User: Which surface does this nanobody cover on its target, the 3'-5' exoribonuclease Rv2179c-like domain-containing protein from Atopomonas?

Target: MALVFIDTEFTALADDARLISLALVGEGGAPVFYVEVNDHWDETQCSEFVREVVLPQLNMAEDGMGLAEAALALRCFIEALGEHVEIASDAPGWDGAMLEQLFSASGVPWPGRLQRKLRNVGHLRDHLPDSLFPHHALDDAKQLARAWAAL

Starting nanobody: QVQLVESGGGSVQAGGSLRLSCAASGSKYILIARGWFRQAPGKEREGVAALLTNTLTTYYADSVKGRFTVSLDNAKNTVYLQMNSLKPEDTALYYCAATTAYRPNFLSPSAWDYWGQGTQVTVSA

The predicted pose of the binder on its target:
Amino acid sequence: MALVFIDTEFTALADDARLISLALVGEGGAPVFYVEVNDHWDETQCSEFVREVVLPQLNMAEDGMGLAEAALALRCFIEALGEHVEIASDAPGWDGAMLEQLFSASGVPWPGRLQRKLRNVGHLRDHLPDSLFPHHALDDAKQLARAWAAL
Amino acid sequence: QVQLVESGGGSVQAGGSLRLSCAASGSKYILIARGWFRQAPGKEREGVAALLTNTLTTYYADSVKGRFTVSLDNAKNTVYLQMNSLKPEDTALYYCAATTAYRPNFLSPSAWDYWGQGTQVTVSA
Repeated sequence: MALVFIDTEFTALADDARLISLALVGEGGAPVFYVEVNDHWDETQCSEFVREVVLPQLNMAEDGMGLAEAALALRCFIEALGEHVEIASDAPGWDGAMLEQLFSASGVPWPGRLQRKLRNVGHLRDHLPDSLFPHHALDDAKQLARAWAAL
Repeated sequence: QVQLVESGGGSVQAGGSLRLSCAASGSKYILIARGWFRQAPGKEREGVAALLTNTLTTYYADSVKGRFTVSLDNAKNTVYLQMNSLKPEDTALYYCAATTAYRPNFLSPSAWDYWGQGTQVTVSA
């Protein structure tokens, strides 16, 4: 069983939230998956916090990818790990919903090696300063992986 | 620790061919991508070619498309760059690279974790 840490950024804390970015970071800091979704949301759907904090940290020229292509790439990434995969999240309700959205809205089948239930590791974050989590999916997922390794 | 060893550089006349090799060892995880970059004097390092190891999808810089071919021998854990129809502007230090990270722009140096020492390619007019 491979353990990977997820973080997602999305348009708002709302039922109609749309995925903006997603990262997976493997136990020990590798392997890494990171994409910014460029065809599934627009700025008018974003909360003020997301527009002011999340969006300025994106680099769509380097990391931008369409939703369907991102889902295929993530499926290939999971399958390349060569074993069953469990995802750990500090907010499994939100990250789980965004992961489900990625596959369901794209029509890409959920990877057979990917466990559907996320492991809740929110306790790792409860003891860390907010400054370690800048609201960038890759940086935040890396910090969860580091916190896990320090146990 | 991942180690990358390049070979096959040298000097050729314009229109000639060279084949670069890069053997990888020491990775605990599957290397998601293998690639070639180059740096000419006074210029920034630029992506030349990249290959995703599981799908064999390839990416090429426009300046080399149709002339260069990247390929992988999984059994030897070695990536190759076949360079044909070489031009003086192909003169550069060529680096192989590898990564355990998937990020969308594989011709950008910023996503790559591991780098070789480089091998010189010189193309005379």

Expert: It covers a strand from Val32 to Val35, the loop leading into it, a stretch carrying acidic Glu62 and Asp63, and a helix face bearing Ala73, Cys76 and Phe77. Numbering is sequential along each chain, with no antibody scheme. All structures and outcomes here are computed predictions, not measurements. Each trial is compared with the parent, the best design so far.

User: What does the swap S110R do in CDR3?

Expert: Binder Ser110 only grazes target Glu62. With arginine, predicted affinity is lower, so the parent stays. Arg110 rests against Glu62 and forms a salt bridge with target Asp63, favorable-looking contacts that do not explain the decline.

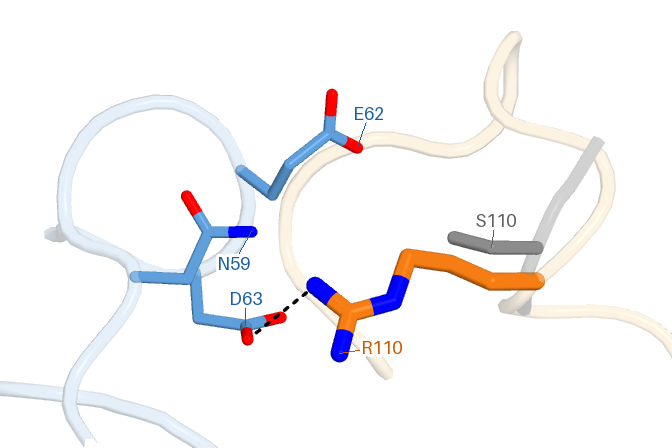
S110R near target Glu62 and Asp63, with the old side chain gray, the new one orange and target residues blue. The close-ups each come from a single predicted structure, whose polar contacts are dashed; a bond that most other predictions lack is treated as absent in the text.

User: How about R34M, N54D and F106L together?

Expert: Binder Asn54, in CDR2, hydrogen-bonds to the backbone of target Cys76, while Arg34 in CDR1 and Phe106 in CDR3 make no lasting contact. The variant is expected to be a far weaker binder and is dropped. It has no reliable placement on the target. Burying aspartate's charge against the helix may be costly, but the other swaps could also reshape the loops.

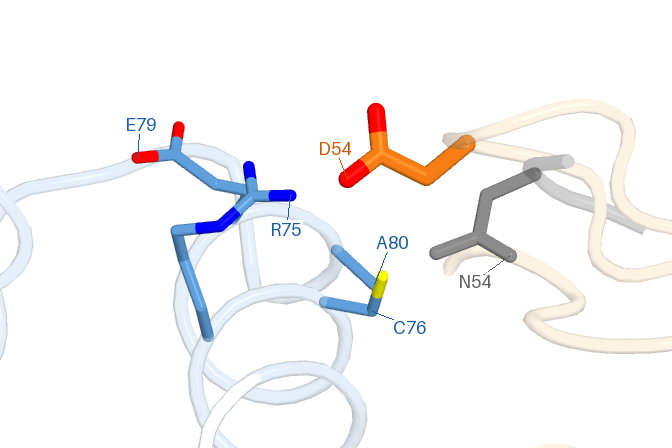
N54D beside target Arg75, Cys76, Glu79 and Ala80.

User: What happens with Y102K, R103V and S110M?

Expert: In CDR3, Tyr102 pairs its backbone with target Val32 and Tyr34 and nestles against Phe33, Met65 and Ala73. Binder Arg103 lies on target Tyr34 and salt-bridges to Asp63, while binder Ser110 skims target Glu62. Predicted affinity is much lower, and the parent stands. No trustworthy complex emerges. Putting a charge in a greasy pocket and removing a salt bridge are both plausible causes.

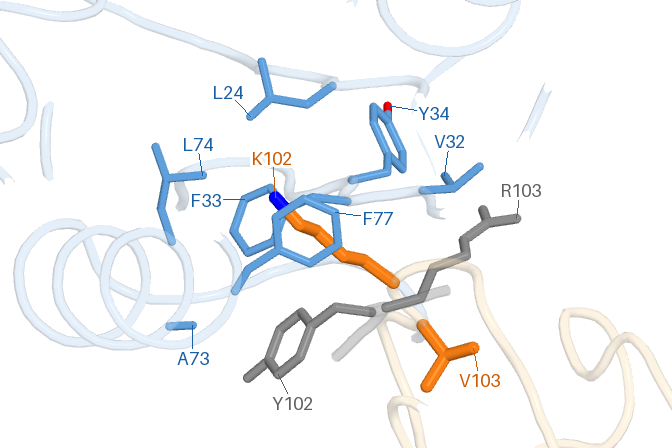
Y102K and R103V laid onto the parent's pose, near target Phe33, Tyr34, Ala73 and Phe77.

User: And I32N with S108N?

Expert: Ile32 in CDR1 touches target Phe77, and Ser108 in CDR3 hydrogen-bonds to target Glu62. A much weaker binder is expected, so neither swap is kept. Its position on the target is uncertain. Polar asparagine probably suits the phenyl ring poorly, though the change at binder position 108 may also contribute.

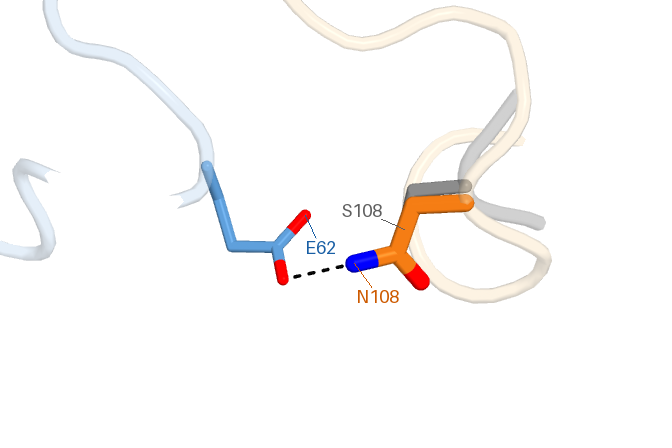
S108N next to target Glu62.

User: What comes of T100W plus Y102M?

Expert: Thr100 in CDR3 sits against target Pro31 and shares a backbone hydrogen bond with Val32, while binder Tyr102 fills the pocket by target Phe33. The pair gives far lower predicted affinity and is set aside. With no dependable structure, the cause is a guess: tryptophan may crowd the strand, or flexible methionine may be a poor substitute for a flat ring.

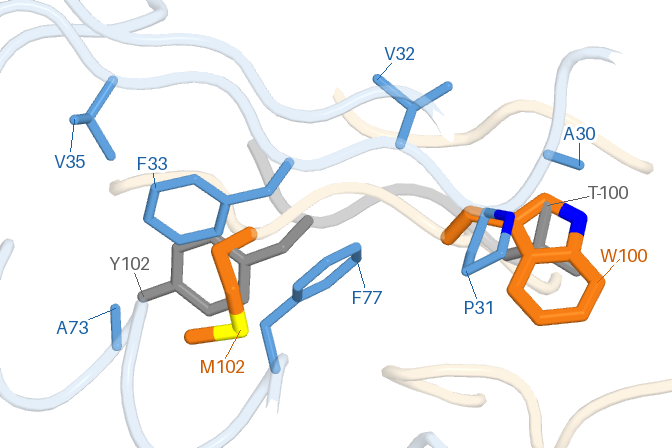
T100W and Y102M among target Pro31, Val32, Phe33 and Ala73.

User: What about N54S and T57Q in CDR2?

Expert: Binder Asn54 has its hydrogen bond to target Cys76, and binder Thr57 has no regular partner. Predicted affinity is higher, and this becomes the parent. Ser54 just brushes target Cys76 and Ala80, and binder Gln57 makes no persistent contact. The hydrogen bond seems dispensable, but the contacts neither explain the gain nor show which swap supplies it.

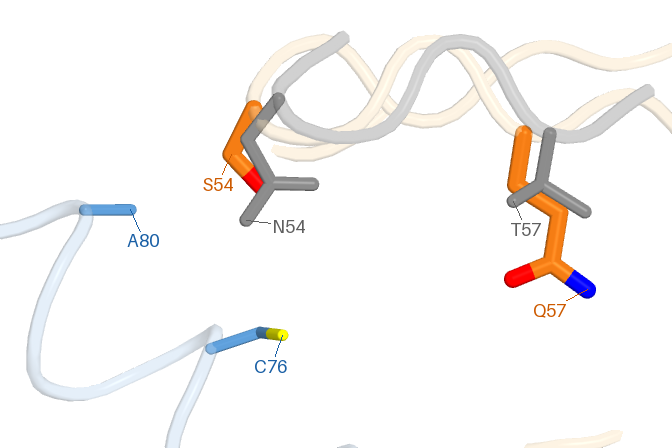
N54S and T57Q with target Cys76 and Ala80.

User: How does P104Y fare?

Expert: Pro104 in CDR3 is tucked against target Val35, Asp63 and Met65. Tyrosine is expected to make a far weaker binder, so proline stays. The variant cannot be placed with confidence. Proline's compact ring probably both fits this spot and holds the loop's turn, whereas tyrosine is bulkier and leaves the backbone freer.

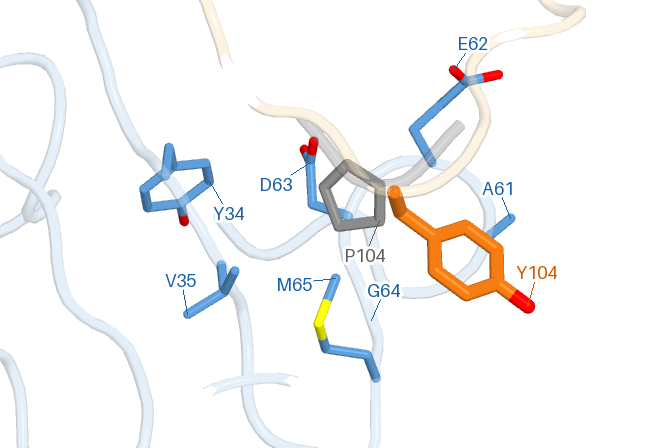
P104Y among target Val35, Asp63, Gly64 and Met65.

User: And I30L combined with Y102W?

Expert: Ile30 in CDR1 touches target Leu81 in this parent, and binder Tyr102 meets target Phe33, Met65 and Ala73. Predicted affinity is essentially unchanged, and the parent is retained. Leu30 contacts target Ala80 instead. Trp102 keeps the backbone pairing and pocket contacts while also reaching target Val35 and Phe77. The pocket apparently accepts a larger ring, although the swaps could offset each other.

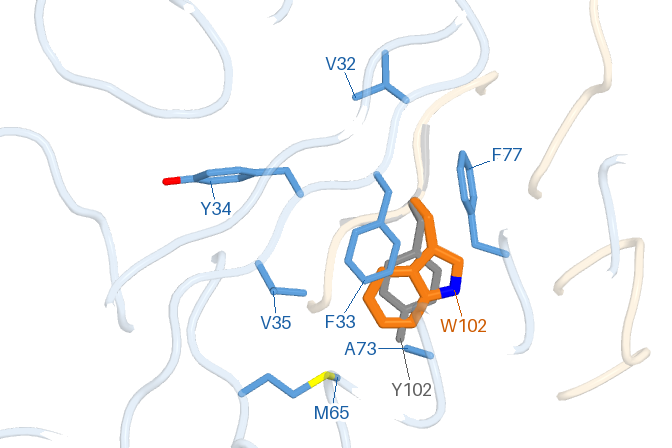
Y102W with target Phe33, Val35, Met65, Ala73 and Phe77.

User: What does S108V do?

Expert: Binder Ser108 hydrogen-bonds to target Glu62. The valine version is expected to be a weaker binder and is not carried forward. Val108 still touches Glu62 but has no hydroxyl to offer the carboxylate, which likely accounts for the loss.

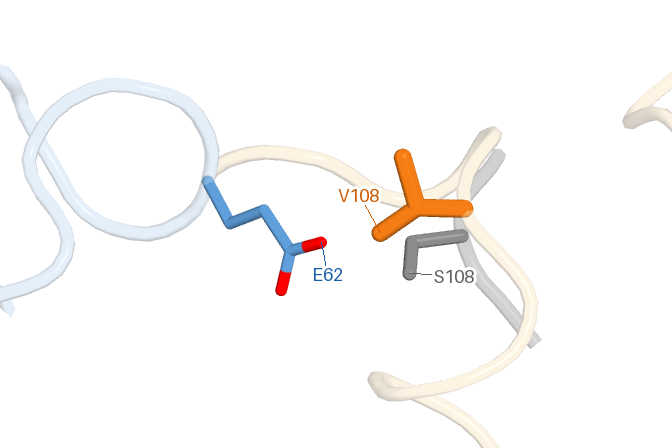
S108V beside target Glu62.

User: What if Y29K, P104L and S108V come together?

Expert: Tyr29 in CDR1 hydrogen-bonds to the backbone of target Gly28 and leans on Ala30. Binder Pro104 meets target Val35, Asp63 and Met65, and binder Ser108 bonds to target Glu62. Predicted affinity is far lower, leaving the parent in place. No convincing binding arrangement appears. Valine at 108 is already unfavorable alone, and losing the proline or tyrosine may add to the cost.

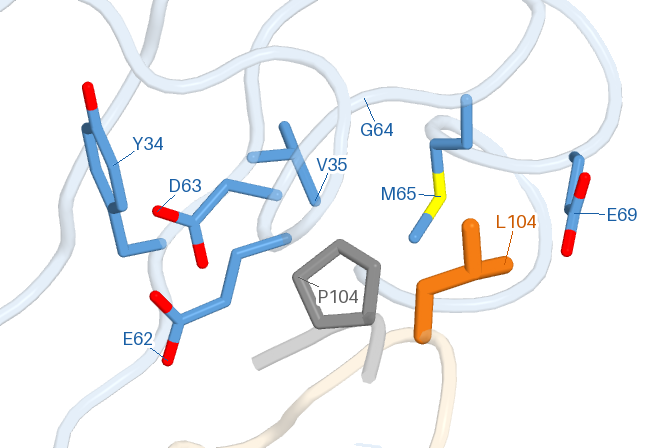
P104L near target Val35, Asp63, Gly64 and Met65.

User: How about T100F?

Expert: Binder Thr100 contacts target Pro31 and pairs with the Val32 backbone. Phenylalanine lowers predicted affinity, so threonine remains. Phe100 preserves the backbone bond but lies against target Ala30 instead of Pro31, suggesting that the ring does not fit where threonine sits.

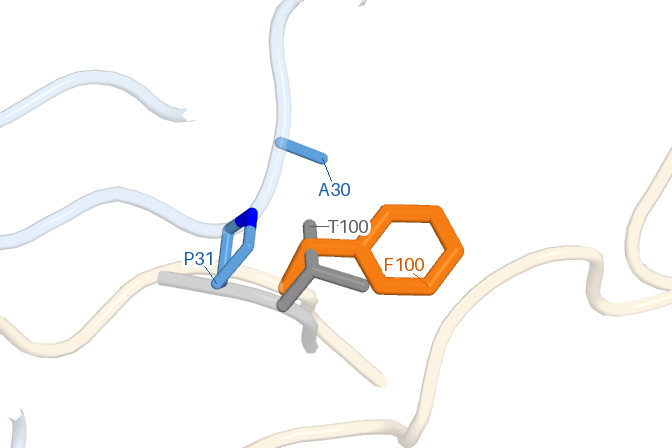
T100F by target Ala30 and Pro31.

User: And S54H with T100I?

Expert: Binder Ser54 lightly touches target Cys76 and Ala80, while binder Thr100 engages target Pro31 and Val32. This design is expected to be a much weaker binder and is discarded. His54 makes the same glancing contacts. Ile100 still meets Pro31 but loses the backbone bond to Val32. Elsewhere, binder Tyr29 comes off target Ala30, and binder Ile30 picks up target Ala80. Disturbed strand pairing may be responsible, though histidine's share is unknown.

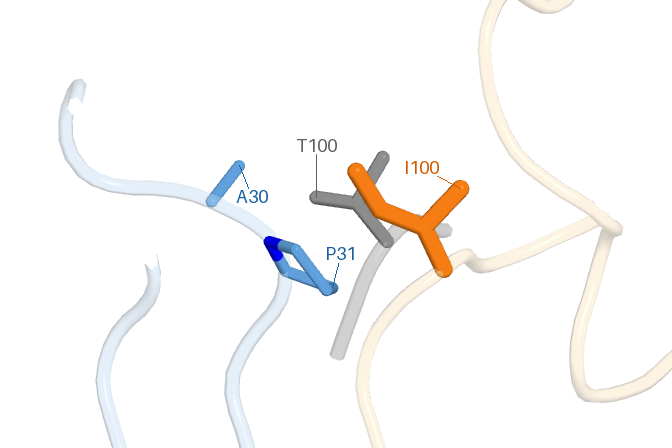
T100I by target Ala30 and Pro31.

User: What follows from Y29W, T100L and R103N?

Expert: Binder Tyr29 contacts target Gly28 and Ala30, binder Thr100 meets target Pro31 and Val32, and binder Arg103 engages target Tyr34 and Asp63. Predicted affinity is sharply lower, and the parent is kept. The modelled complex is too uncertain to read. Crowding near the target loop or loss of the salt bridge could each contribute.

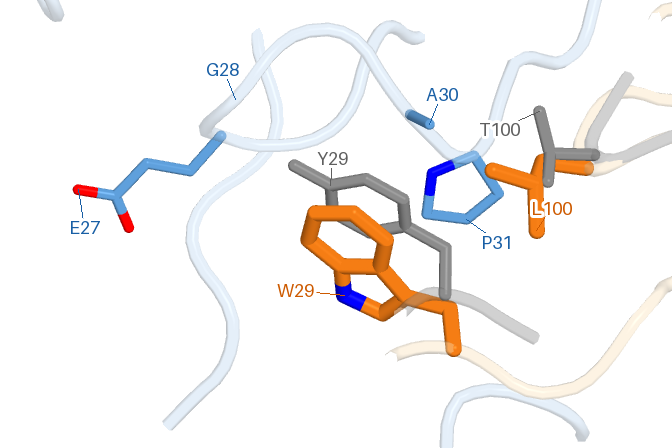
Y29W and T100L laid onto the parent's pose, near target Glu27, Gly28, Ala30 and Pro31.

User: What does Y102F do?

Expert: Binder Tyr102 pairs with the target strand and sets its ring among Phe33, Met65 and Ala73. Phenylalanine is expected to give a stronger binder, and it joins the parent. Phe102 keeps those contacts and adds target Val35, while binder Ile30 gains target Pro31. Tryptophan also reaches Val35 with no net gain in its trial, so the benefit may lie in removing a polar hydroxyl from a hydrophobic pocket without adding bulk.

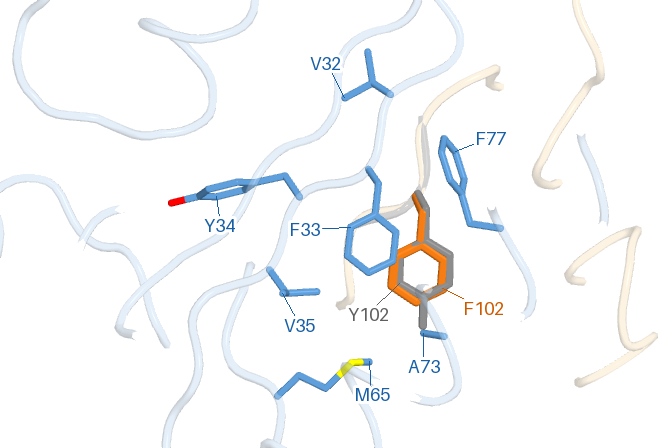
Y102F among target Phe33, Val35, Met65 and Ala73.

User: How about R34M, T99S and S110R?

Expert: Binder Arg34 and Thr99, the latter in CDR3, have no consistent target contact, and binder Ser110 grazes target Glu62. Predicted affinity is higher, and all three swaps are kept. Met34 and Ser99 also lack steady partners, while Arg110 lies against target Glu62 and salt-bridges to Asp63. Those same contacts accompany a loss when S110R is made alone in the starting design, so they do not explain this gain. The other changes may support the loop differently, but no single swap can be credited.

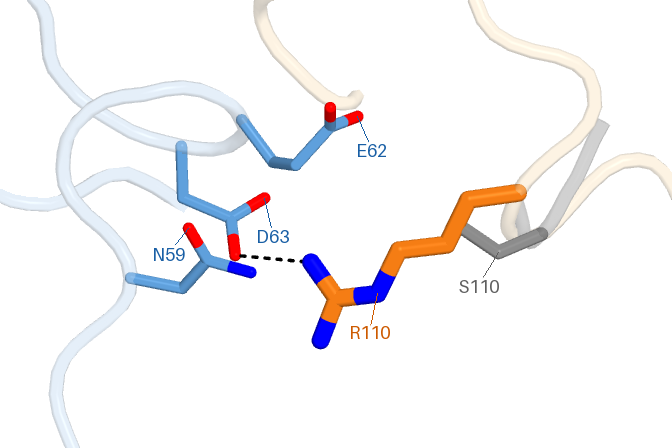
S110R near target Asn59, Glu62 and Asp63.

User: Which design is best overall?

Expert: The one carrying R34M, N54S, T57Q, T99S, Y102F and S110R, whose predicted affinity is far higher than the starting design's and whose interface is confidently modelled.

Its sequence: QVQLVESGGGSVQAGGSLRLSCAASGSKYILIAMGWFRQAPGKEREGVAALLTSTLQTYYADSVKGRFTVSLDNAKNTVYLQMNSLKPEDTALYYCAASTAFRPNFLSPRAWDYWGQGTQVTVSA

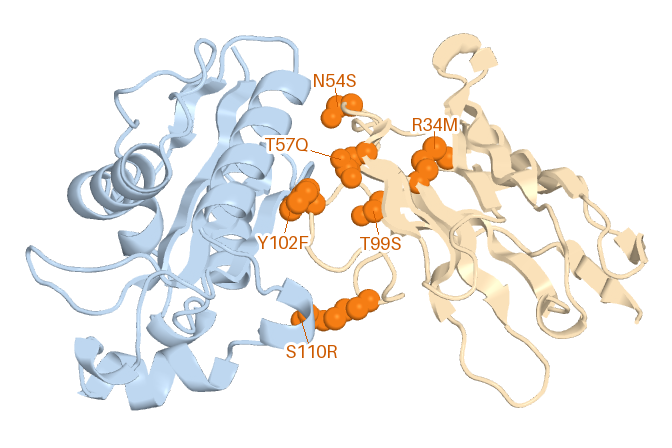
The whole final complex, with the target pale blue, the binder pale orange and side chains that differ from the start as orange spheres.

User: So what does this target want from a binder?

Expert: The predictions favor a CDR3 whose backbone, at positions 100 and 102, pairs with target Val32 and Tyr34. On the binder, they prefer small threonine at 100, an aromatic ring at 102, ideally phenylalanine, and proline at 104. Target Glu62 and Asp63 are met by the binder's Ser108 hydroxyl and Arg103 charge, with Arg110 favored only alongside other swaps. Around this core, the best design keeps binder Tyr29 on the target loop, hydrophobic binder Ile32 on target Phe77, and a small serine at binder position 54.

The predictions disfavor bulky rings at binder positions 100 and 104 and losing the hydroxyl at 108. Less certainly, because those swaps come in groups, they also argue against a charge at 54 or 102, a polar residue at 32, and giving up Arg103.